The starting design was an 88-residue minibinder against a DUF3127 domain-containing protein from Bacteroidales. All structures and binding outcomes here were predicted by computation, and none was measured at the bench.

Target sequence: MEIKGKIIAVLPVRDGIGKTSGNEWKSREFVLETEESRPQSVCLQLMNANIDRYAVETGMTVHVKFDISARQWDNRWFNTLTAWEVTVIKDKEDVQS

Starting design: SVEERKALALEVAEEVLAEEGFSANRADEIRYGISVVLDEGAESFDPEAASAKFLELAAKHGFPDYEQDLGESVATKTIERARARLAQ

Computed backbone of the complex, before any changes:
């Protein structure tokens, strides 16, 4: 799936180690505002190596490729949008363009 | 009581999730998952039992590996801290 918009928030990188697996994990959430006539806020996450591969900063206009999935806990389902490609369309400092 | 221990664990979960910098929506999911784990078999307030139950449910529902690692890490940290607080 694909979406385009302006990054309006970048949340801290969080990390840890899975106790059973011993694997390190990293996660970062960011919020994108769509460019439509009625803008929507969309929260997505970058996981592990993608945090380093795709720099995200407030003020950038980006095109994001992502997957949507849900995790189930009892009878509740929680949607997660996971970005797997971020392409910068406009840098945050593009004031004289 | 079991209810009191669960209430403490959920309070501690909120503290851990805020310290880690999770968004409110993501924190709500993880805290709810800890609540389910405690209801389904970690009533002894044991971090290893909580971890095992978390992984059982996550595998049953096909969670991606990084979600299993993340959630187990937070659940274990939460229960360990809650037990330490009860021992005071």
């Amino acid at each position: 799936m694909e979406i385009k918009g302006k990054i309006i928030a970048v949340l801290p990188v969080r990390d840890g180690i899975g106790k059973t697996s011993g694997n390190e994990w990293k996660s970062r959430e960011f919020v994108l505002e769509t460019e439509e006539s009625r803008p929507q806020s969309v929260c997505l996450q970058l996981m592990n190596a993608n945090i380093d591969r795709y720099a995200v900063e407030t003020g950038m206009t980006v095109h994001v490729k992502f997957d949507i999935s849900a995790r189930q806990w009892d009878n509740r389902w929680f949607n997660t949008l996971t970005a797997w490609e971020v392409t910068v369309i406009k840098d945050k400092e593009d004031v004289q363009s | 009581s079991v209810e009191e221990r669960k209430a403490l664990a959920l309070e501690v979960a909120e503290e851990v999730l805020a310290e880690e910098g999770f968004s409110a929506n993501r924190a709500d999911e993880i805290r709810y998952g800890i609540s389910v784990v405690l209801d389904e078999g970690a009533e002894s307030f044991d971090p290893e039992a909580a971890s095992a139950k978390f992984l059982e449910l996550a595998a049953k529902h096909g969670f991606p590996d990084y979600e299993q690692d993340l959630g187990e890490s937070v659940a274990t940290k939460t229960i360990e801290r809650a037990r330490a607080r009860l021992a005071q």

The binder's helices 2 and 3 gathered around target Trp73, while helix 4 lay along target Trp25 and the loop from Lys19 to Ser21. Binder Glu29 and Glu67 formed salt bridges with target Arg71, and the loop after helix 1 reached target Arg14. All substitutions below were in the binder.

## Round 1: position 70

Here Leu70 to Gln sharply lowered predicted binding. The helix 4 leucine had packed against target Trp25, and the variant had no reliable pose. In this background, a polar amide may have replaced that hydrophobic contact poorly.

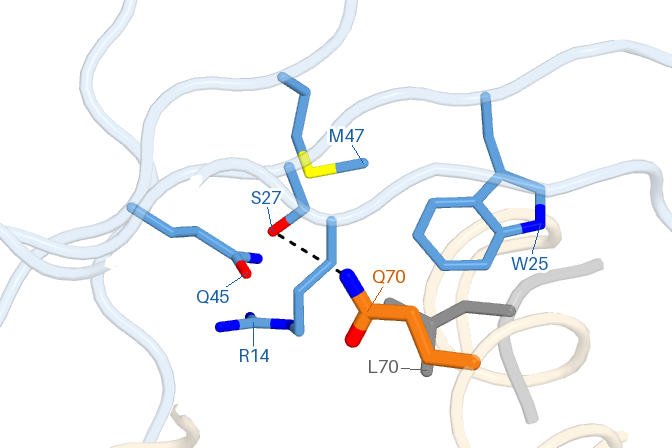
Leu70 to Gln near target Trp25, with the old side chain gray, the new one orange and target residues blue. In every panel, a dashed line is a polar contact in that particular model; only those that persist from model to model count as bonds in the text.

## Round 2: position 26

The predicted binding outcome for Arg26 to His, relative to the running best, was a loss. This helix 2 position kept its hydrogen bond to target Gln45 and no longer put positive charge near target Arg14 and Arg71. However, the pose shifted and binder Glu29 lost its salt bridge, perhaps outweighing that relief.

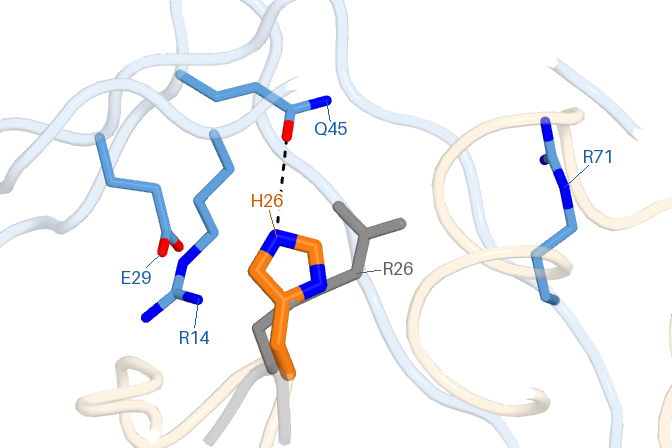
Arg26 to His near target Arg14, Gln45 and Arg71.

## Round 3: positions 20, 32 and 72

With Glu20 to Ser, Tyr32 to Trp and Glu72 to Gln swapped in, the design was predicted to be a weaker binder. Glu20 had only grazed the target, Tyr32 had rested against target Trp73, Arg76 and Phe78, and Glu72 had hydrogen-bonded to target Lys19 and Thr20. The variant's placement was uncertain, leaving the cause open.

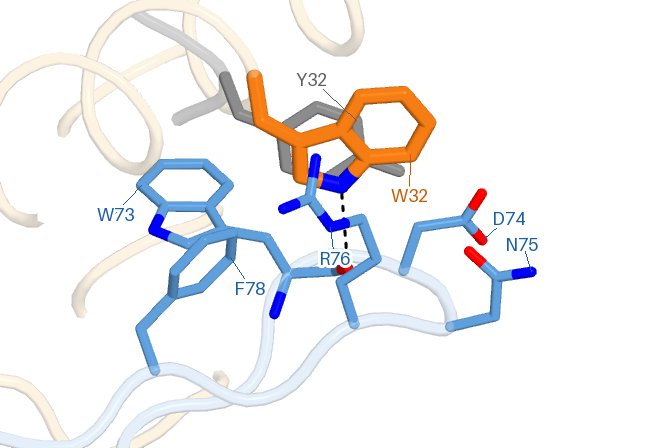
Tyr32 to Trp near target Trp73, Arg76 and Phe78.

## Round 4: positions 22 and 32

Compared with the running best, Phe22 to Tyr with Tyr32 to His computed as negative for binding. Both rings kept their packing partners, and His32 added a hydrogen bond to the backbone of target Trp73. The pose moved and binder Ser23 lost a backbone hydrogen bond to target Glu29, but the contacts gave no clear explanation.

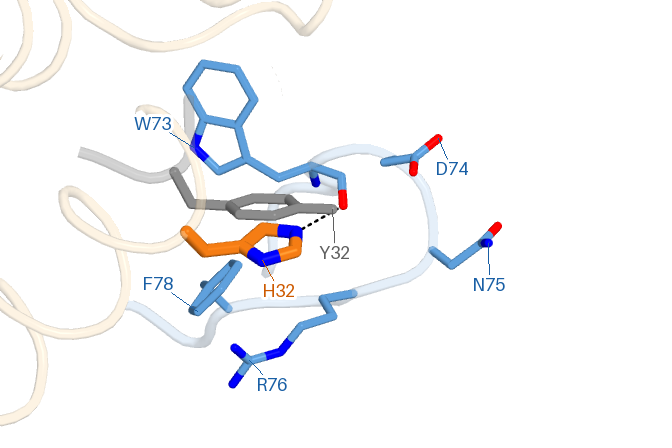
Tyr32 to His near target Trp73, Arg76 and Phe78.

## Round 5: positions 22, 26 and 67

Here Phe22 to Arg, Arg26 to Trp and Glu67 to Asp greatly lowered predicted binding. No dependable pose emerged. Arg22 might have been repelled by target Arg14, or the bulky Trp26 might have crowded target Gln45, but the three effects could not be separated.

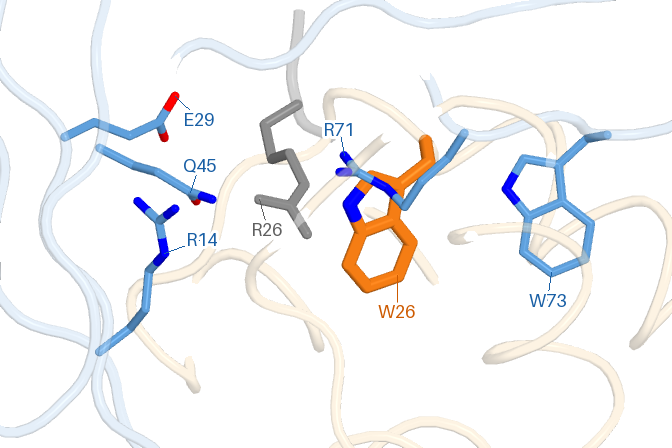
Arg26 to Trp near target Arg14, Gln45 and Arg71, with the variant laid onto the earlier pose.

## Round 6: position 67

For Glu67 to Val, the modelled binding outcome was a gain. This helix 4 position gave up a hydrogen bond to target Gln45 and a salt bridge to target Arg71, keeping only its packing against Arg71. The binder shifted, and its Glu20 gained a salt bridge and a backbone hydrogen bond to target Arg14. The small nonpolar side chain may have allowed a better overall fit. Val67 was carried forward.

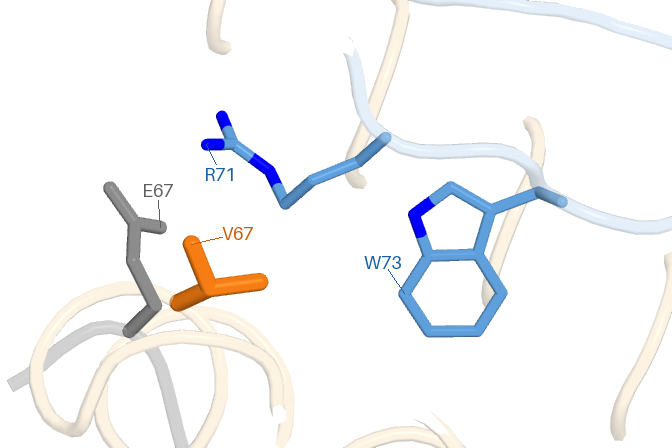
Glu67 to Val near target Arg71 and Trp73, with the old binder laid onto the new pose.

## Round 7: position 63

Swapping Phe63 to Tyr left a much weaker binder in the prediction. The loop residue stayed against target Arg71 and Trp73 and added a hydrogen bond to the backbone of target Gln72. Binder Asp69, however, lost its bonds to the backbone of target Gly18 and Lys19, a possible cost in this background.

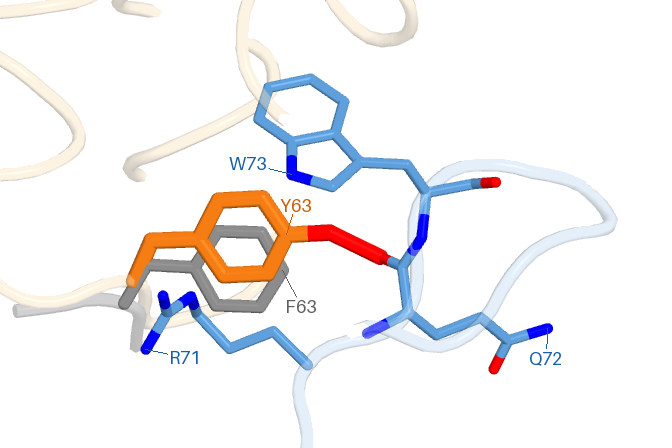
Phe63 to Tyr near target Arg71, Gln72 and Trp73.

## Round 8: positions 22 and 29

Phe22 to Leu with Glu29 to Asp computed as strongly negative for binding. Phe22 had leaned on target Arg14, while binder Glu29 had engaged target Arg71, Trp73 and Phe78. The model could not place the variant with confidence, and either smaller side chain might have fallen short of its partners.

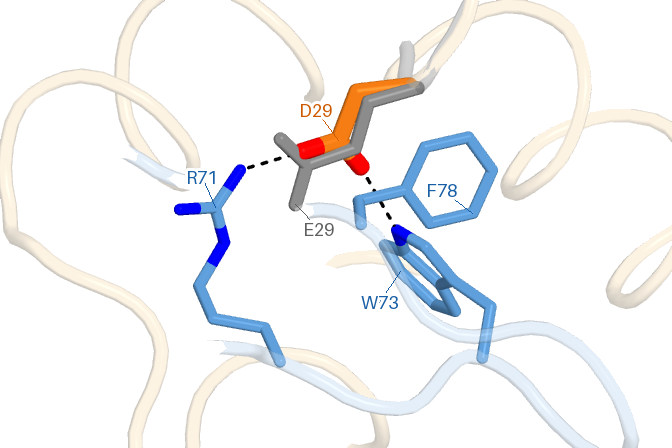
Glu29 to Asp near target Arg71, Trp73 and Phe78.

## Round 9: position 72

Here Glu72 to Leu lowered predicted binding. Leucine still touched target Lys19 but could not keep the salt bridge, and neighbors on helix 4 lost contacts with target Gly18, Thr20 and Trp25. The negative charge probably helped hold the helix against this loop.

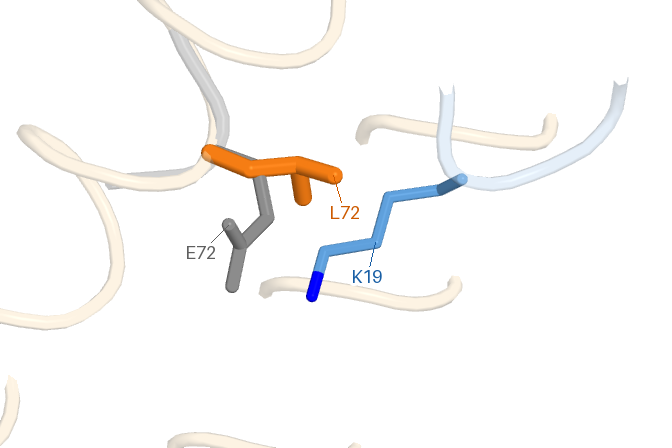
Glu72 to Leu near target Lys19.

## Round 10: positions 28, 63 and 66

The predicted binding outcome for Asp28 to Glu, Phe63 to Pro and Tyr66 to Asp was a large loss. Glu28 preserved the salt bridge to target Arg76. Pro63 no longer reached target Trp73, and Asp66 gave up packing on target Met47 and hydrogen bonds to target Gln45 and Arg71. Removing the two aromatic rings was the likeliest cause.

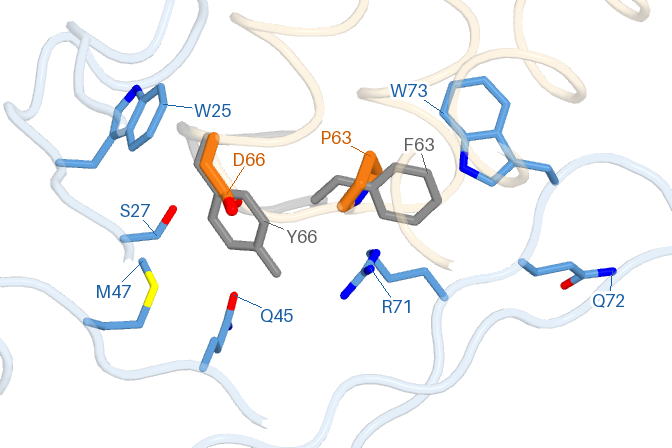
Tyr66 to Asp and Phe63 to Pro near target Trp25, Met47, Arg71 and Trp73.

## Round 11: positions 22, 32 and 54

With Phe22 to Tyr, Tyr32 to His and Phe54 to Tyr swapped in, the design ended up a stronger predicted binder. All three kept their packing, with Tyr54 on helix 3 against target Trp73. His32 bonded to that tryptophan's backbone, and binder Gly21 gained a backbone hydrogen bond to target Arg14. The first two substitutions had lost ground in round 4, so Tyr54, Val67 or both may have changed their effect. All three were carried forward.

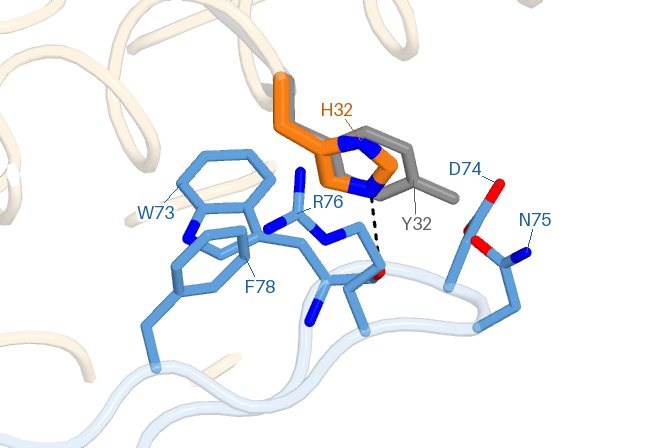
Tyr32 to His near target Trp73, Arg76 and Phe78.

## Round 12: positions 63 and 70

Against the running best, Phe63 to Tyr with Leu70 to Gln computed as positive for binding. Tyr63 again bonded to the backbone of target Gln72, while Gln70 stayed against target Trp25 and let go of target Arg14. Each had fared very poorly alone in an earlier design, so the gain presumably depended on their pairing or on the intervening substitutions. Both were kept.

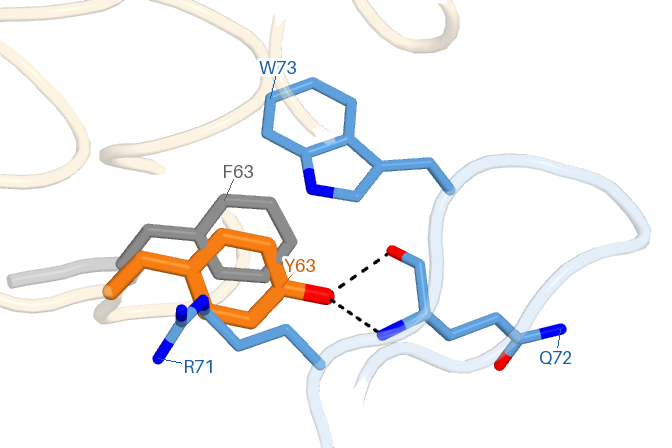
Phe63 to Tyr near target Arg71, Gln72 and Trp73.

## Round 13: positions 29, 58 and 70

Here Glu29 to Leu, Ala58 to Ile and Gln70 to Leu steeply lowered predicted binding. Ile58 still touched target Trp73, and Leu70 regained target Arg14. Leu29 kept its packing but lost the salt bridge to target Arg71 and the hydrogen bond to Trp73, a plausible cause that this combination did not isolate.

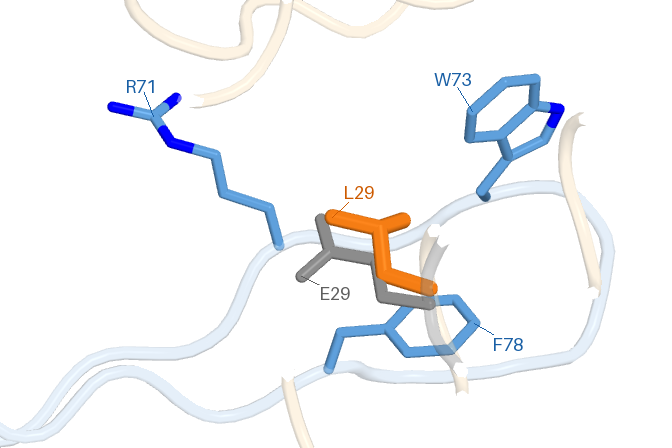
Glu29 to Leu near target Arg71, Trp73 and Phe78.

## Round 14: positions 54, 65 and 72

For Tyr54 to Thr, Asp65 to Glu and Glu72 to Phe, the modelled binding outcome was a heavy loss. No trustworthy pose was found. The substitutions removed a ring beside target Trp73, lengthened a side chain bonded to target Ser21 and erased the charge paired with target Lys19. Any of these could have contributed.

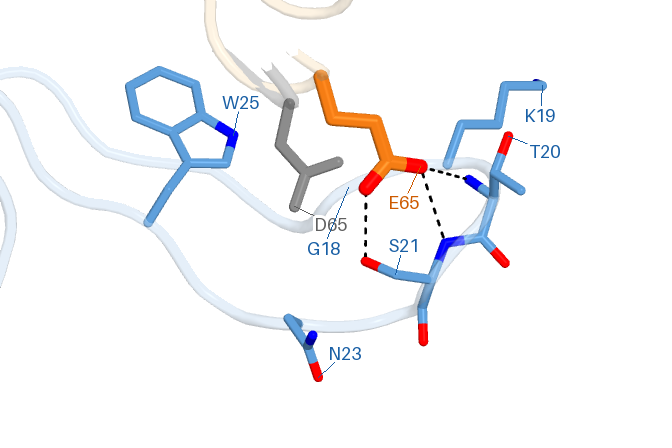
Asp65 to Glu near target Gly18, Ser21 and Trp25.

## Round 15: positions 20 and 26

Swapping Glu20 to Thr and Arg26 to Lys gave a far weaker predicted binder. Thr20 kept the backbone hydrogen bond to target Arg14, and Lys26 still put positive charge near target Arg71. Binder Asp65 came away from target Trp25, but the contacts did little to explain so large a drop.

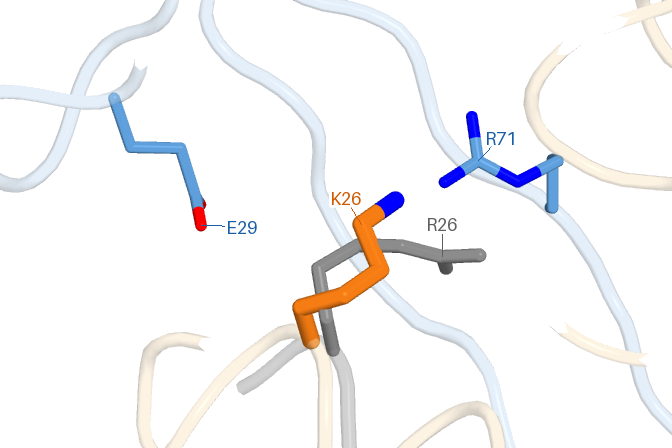
Arg26 to Lys near target Glu29 and Arg71.

## Round 16: position 58

Ala58 to Asn computed as strongly negative for binding. Both side chains touched target Trp73 from helix 3, and binder Asp65 again lost target Trp25. The contacts showed little else, though a larger, polar group may have fitted poorly against the indole ring.

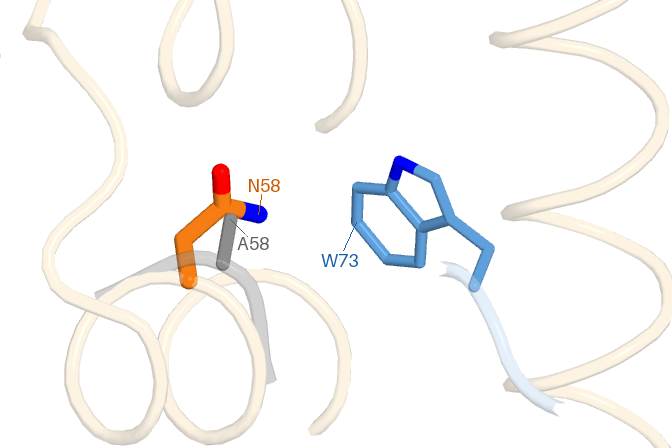
Ala58 to Asn near target Trp73.

## Round 17: position 29

Here Glu29 to Asp greatly lowered predicted binding. Aspartate kept the salt bridge to target Arg71 but lost both the hydrogen bond and the packing with target Trp73. Binder Tyr63 also lost its bond to target Gln72. Charge alone seemed insufficient without glutamate's extra carbon of reach.

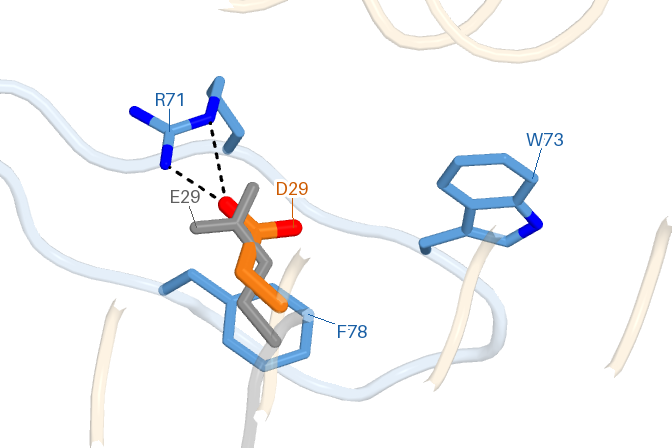
Glu29 to Asp near target Arg71, Trp73 and Phe78.

## Round 18: position 28

The predicted binding outcome for Asp28 to Glu was a wash. This helix 2 position kept its salt bridge to target Arg76 and traded packing on target Phe78 for packing on that arginine. Either acid appeared to reach its partner, and Asp28 stayed.

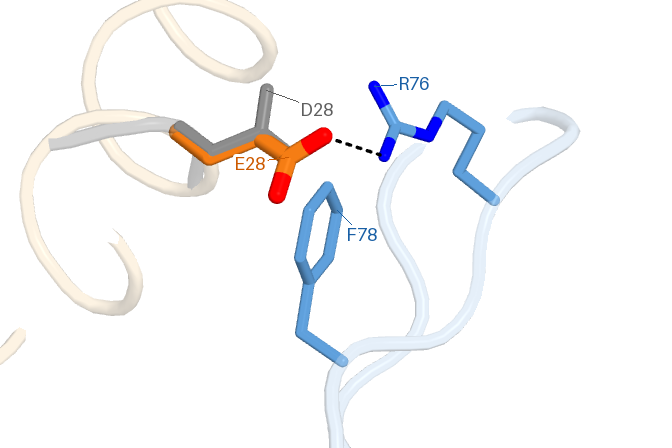
Asp28 to Glu near target Arg76 and Phe78.

## The final design

The round 12 design was the best overall, with a confidently modelled interface and far better predicted binding than the start. It carried Tyr22, His32, Tyr54, Tyr63, Val67 and Gln70.

Final design: SVEERKALALEVAEEVLAEEGYSANRADEIRHGISVVLDEGAESFDPEAASAKYLELAAKHGYPDYVQDQGESVATKTIERARARLAQ

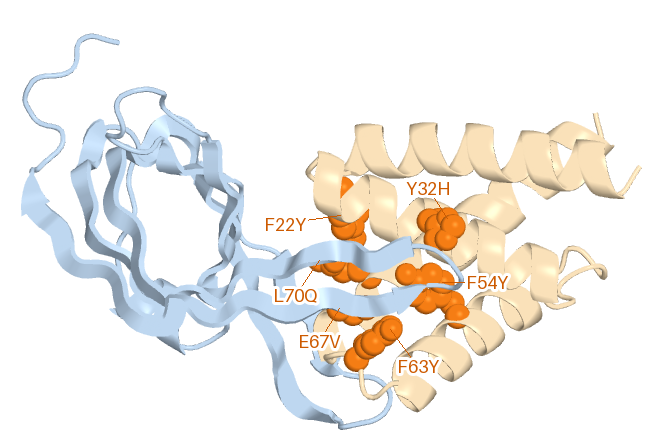
The final complex, with the target pale blue, the binder pale orange and side chains that differ from the start as orange spheres.

## What the target wants

The predictions favored enclosing target Trp73 with binder rings at 32, 54 and 63, a small alanine at 58 and a full-length glutamate at 29, which also paired with target Arg71. Valine did better than glutamate at binder position 67, despite giving up a salt bridge. Helix 4 met target Trp25 through Asp65, Tyr66, Asp69 and Gln70, while a ring at binder position 22 lay against target Arg14. Acids suited binder position 72, facing target Lys19, and position 28, facing target Arg76, where either length served.

The predictions argued against shortening or neutralizing binder Glu29, enlarging Ala58, removing the charge at 72 or stripping the rings from 63 and 66, though some of that evidence came from combined substitutions. Every variant that replaced binder Arg26 also did worse, despite its positively charged neighbors. Tyr22, His32, Tyr63 and Gln70 were favored only in particular combinations, so they are best judged alongside the rest of the design.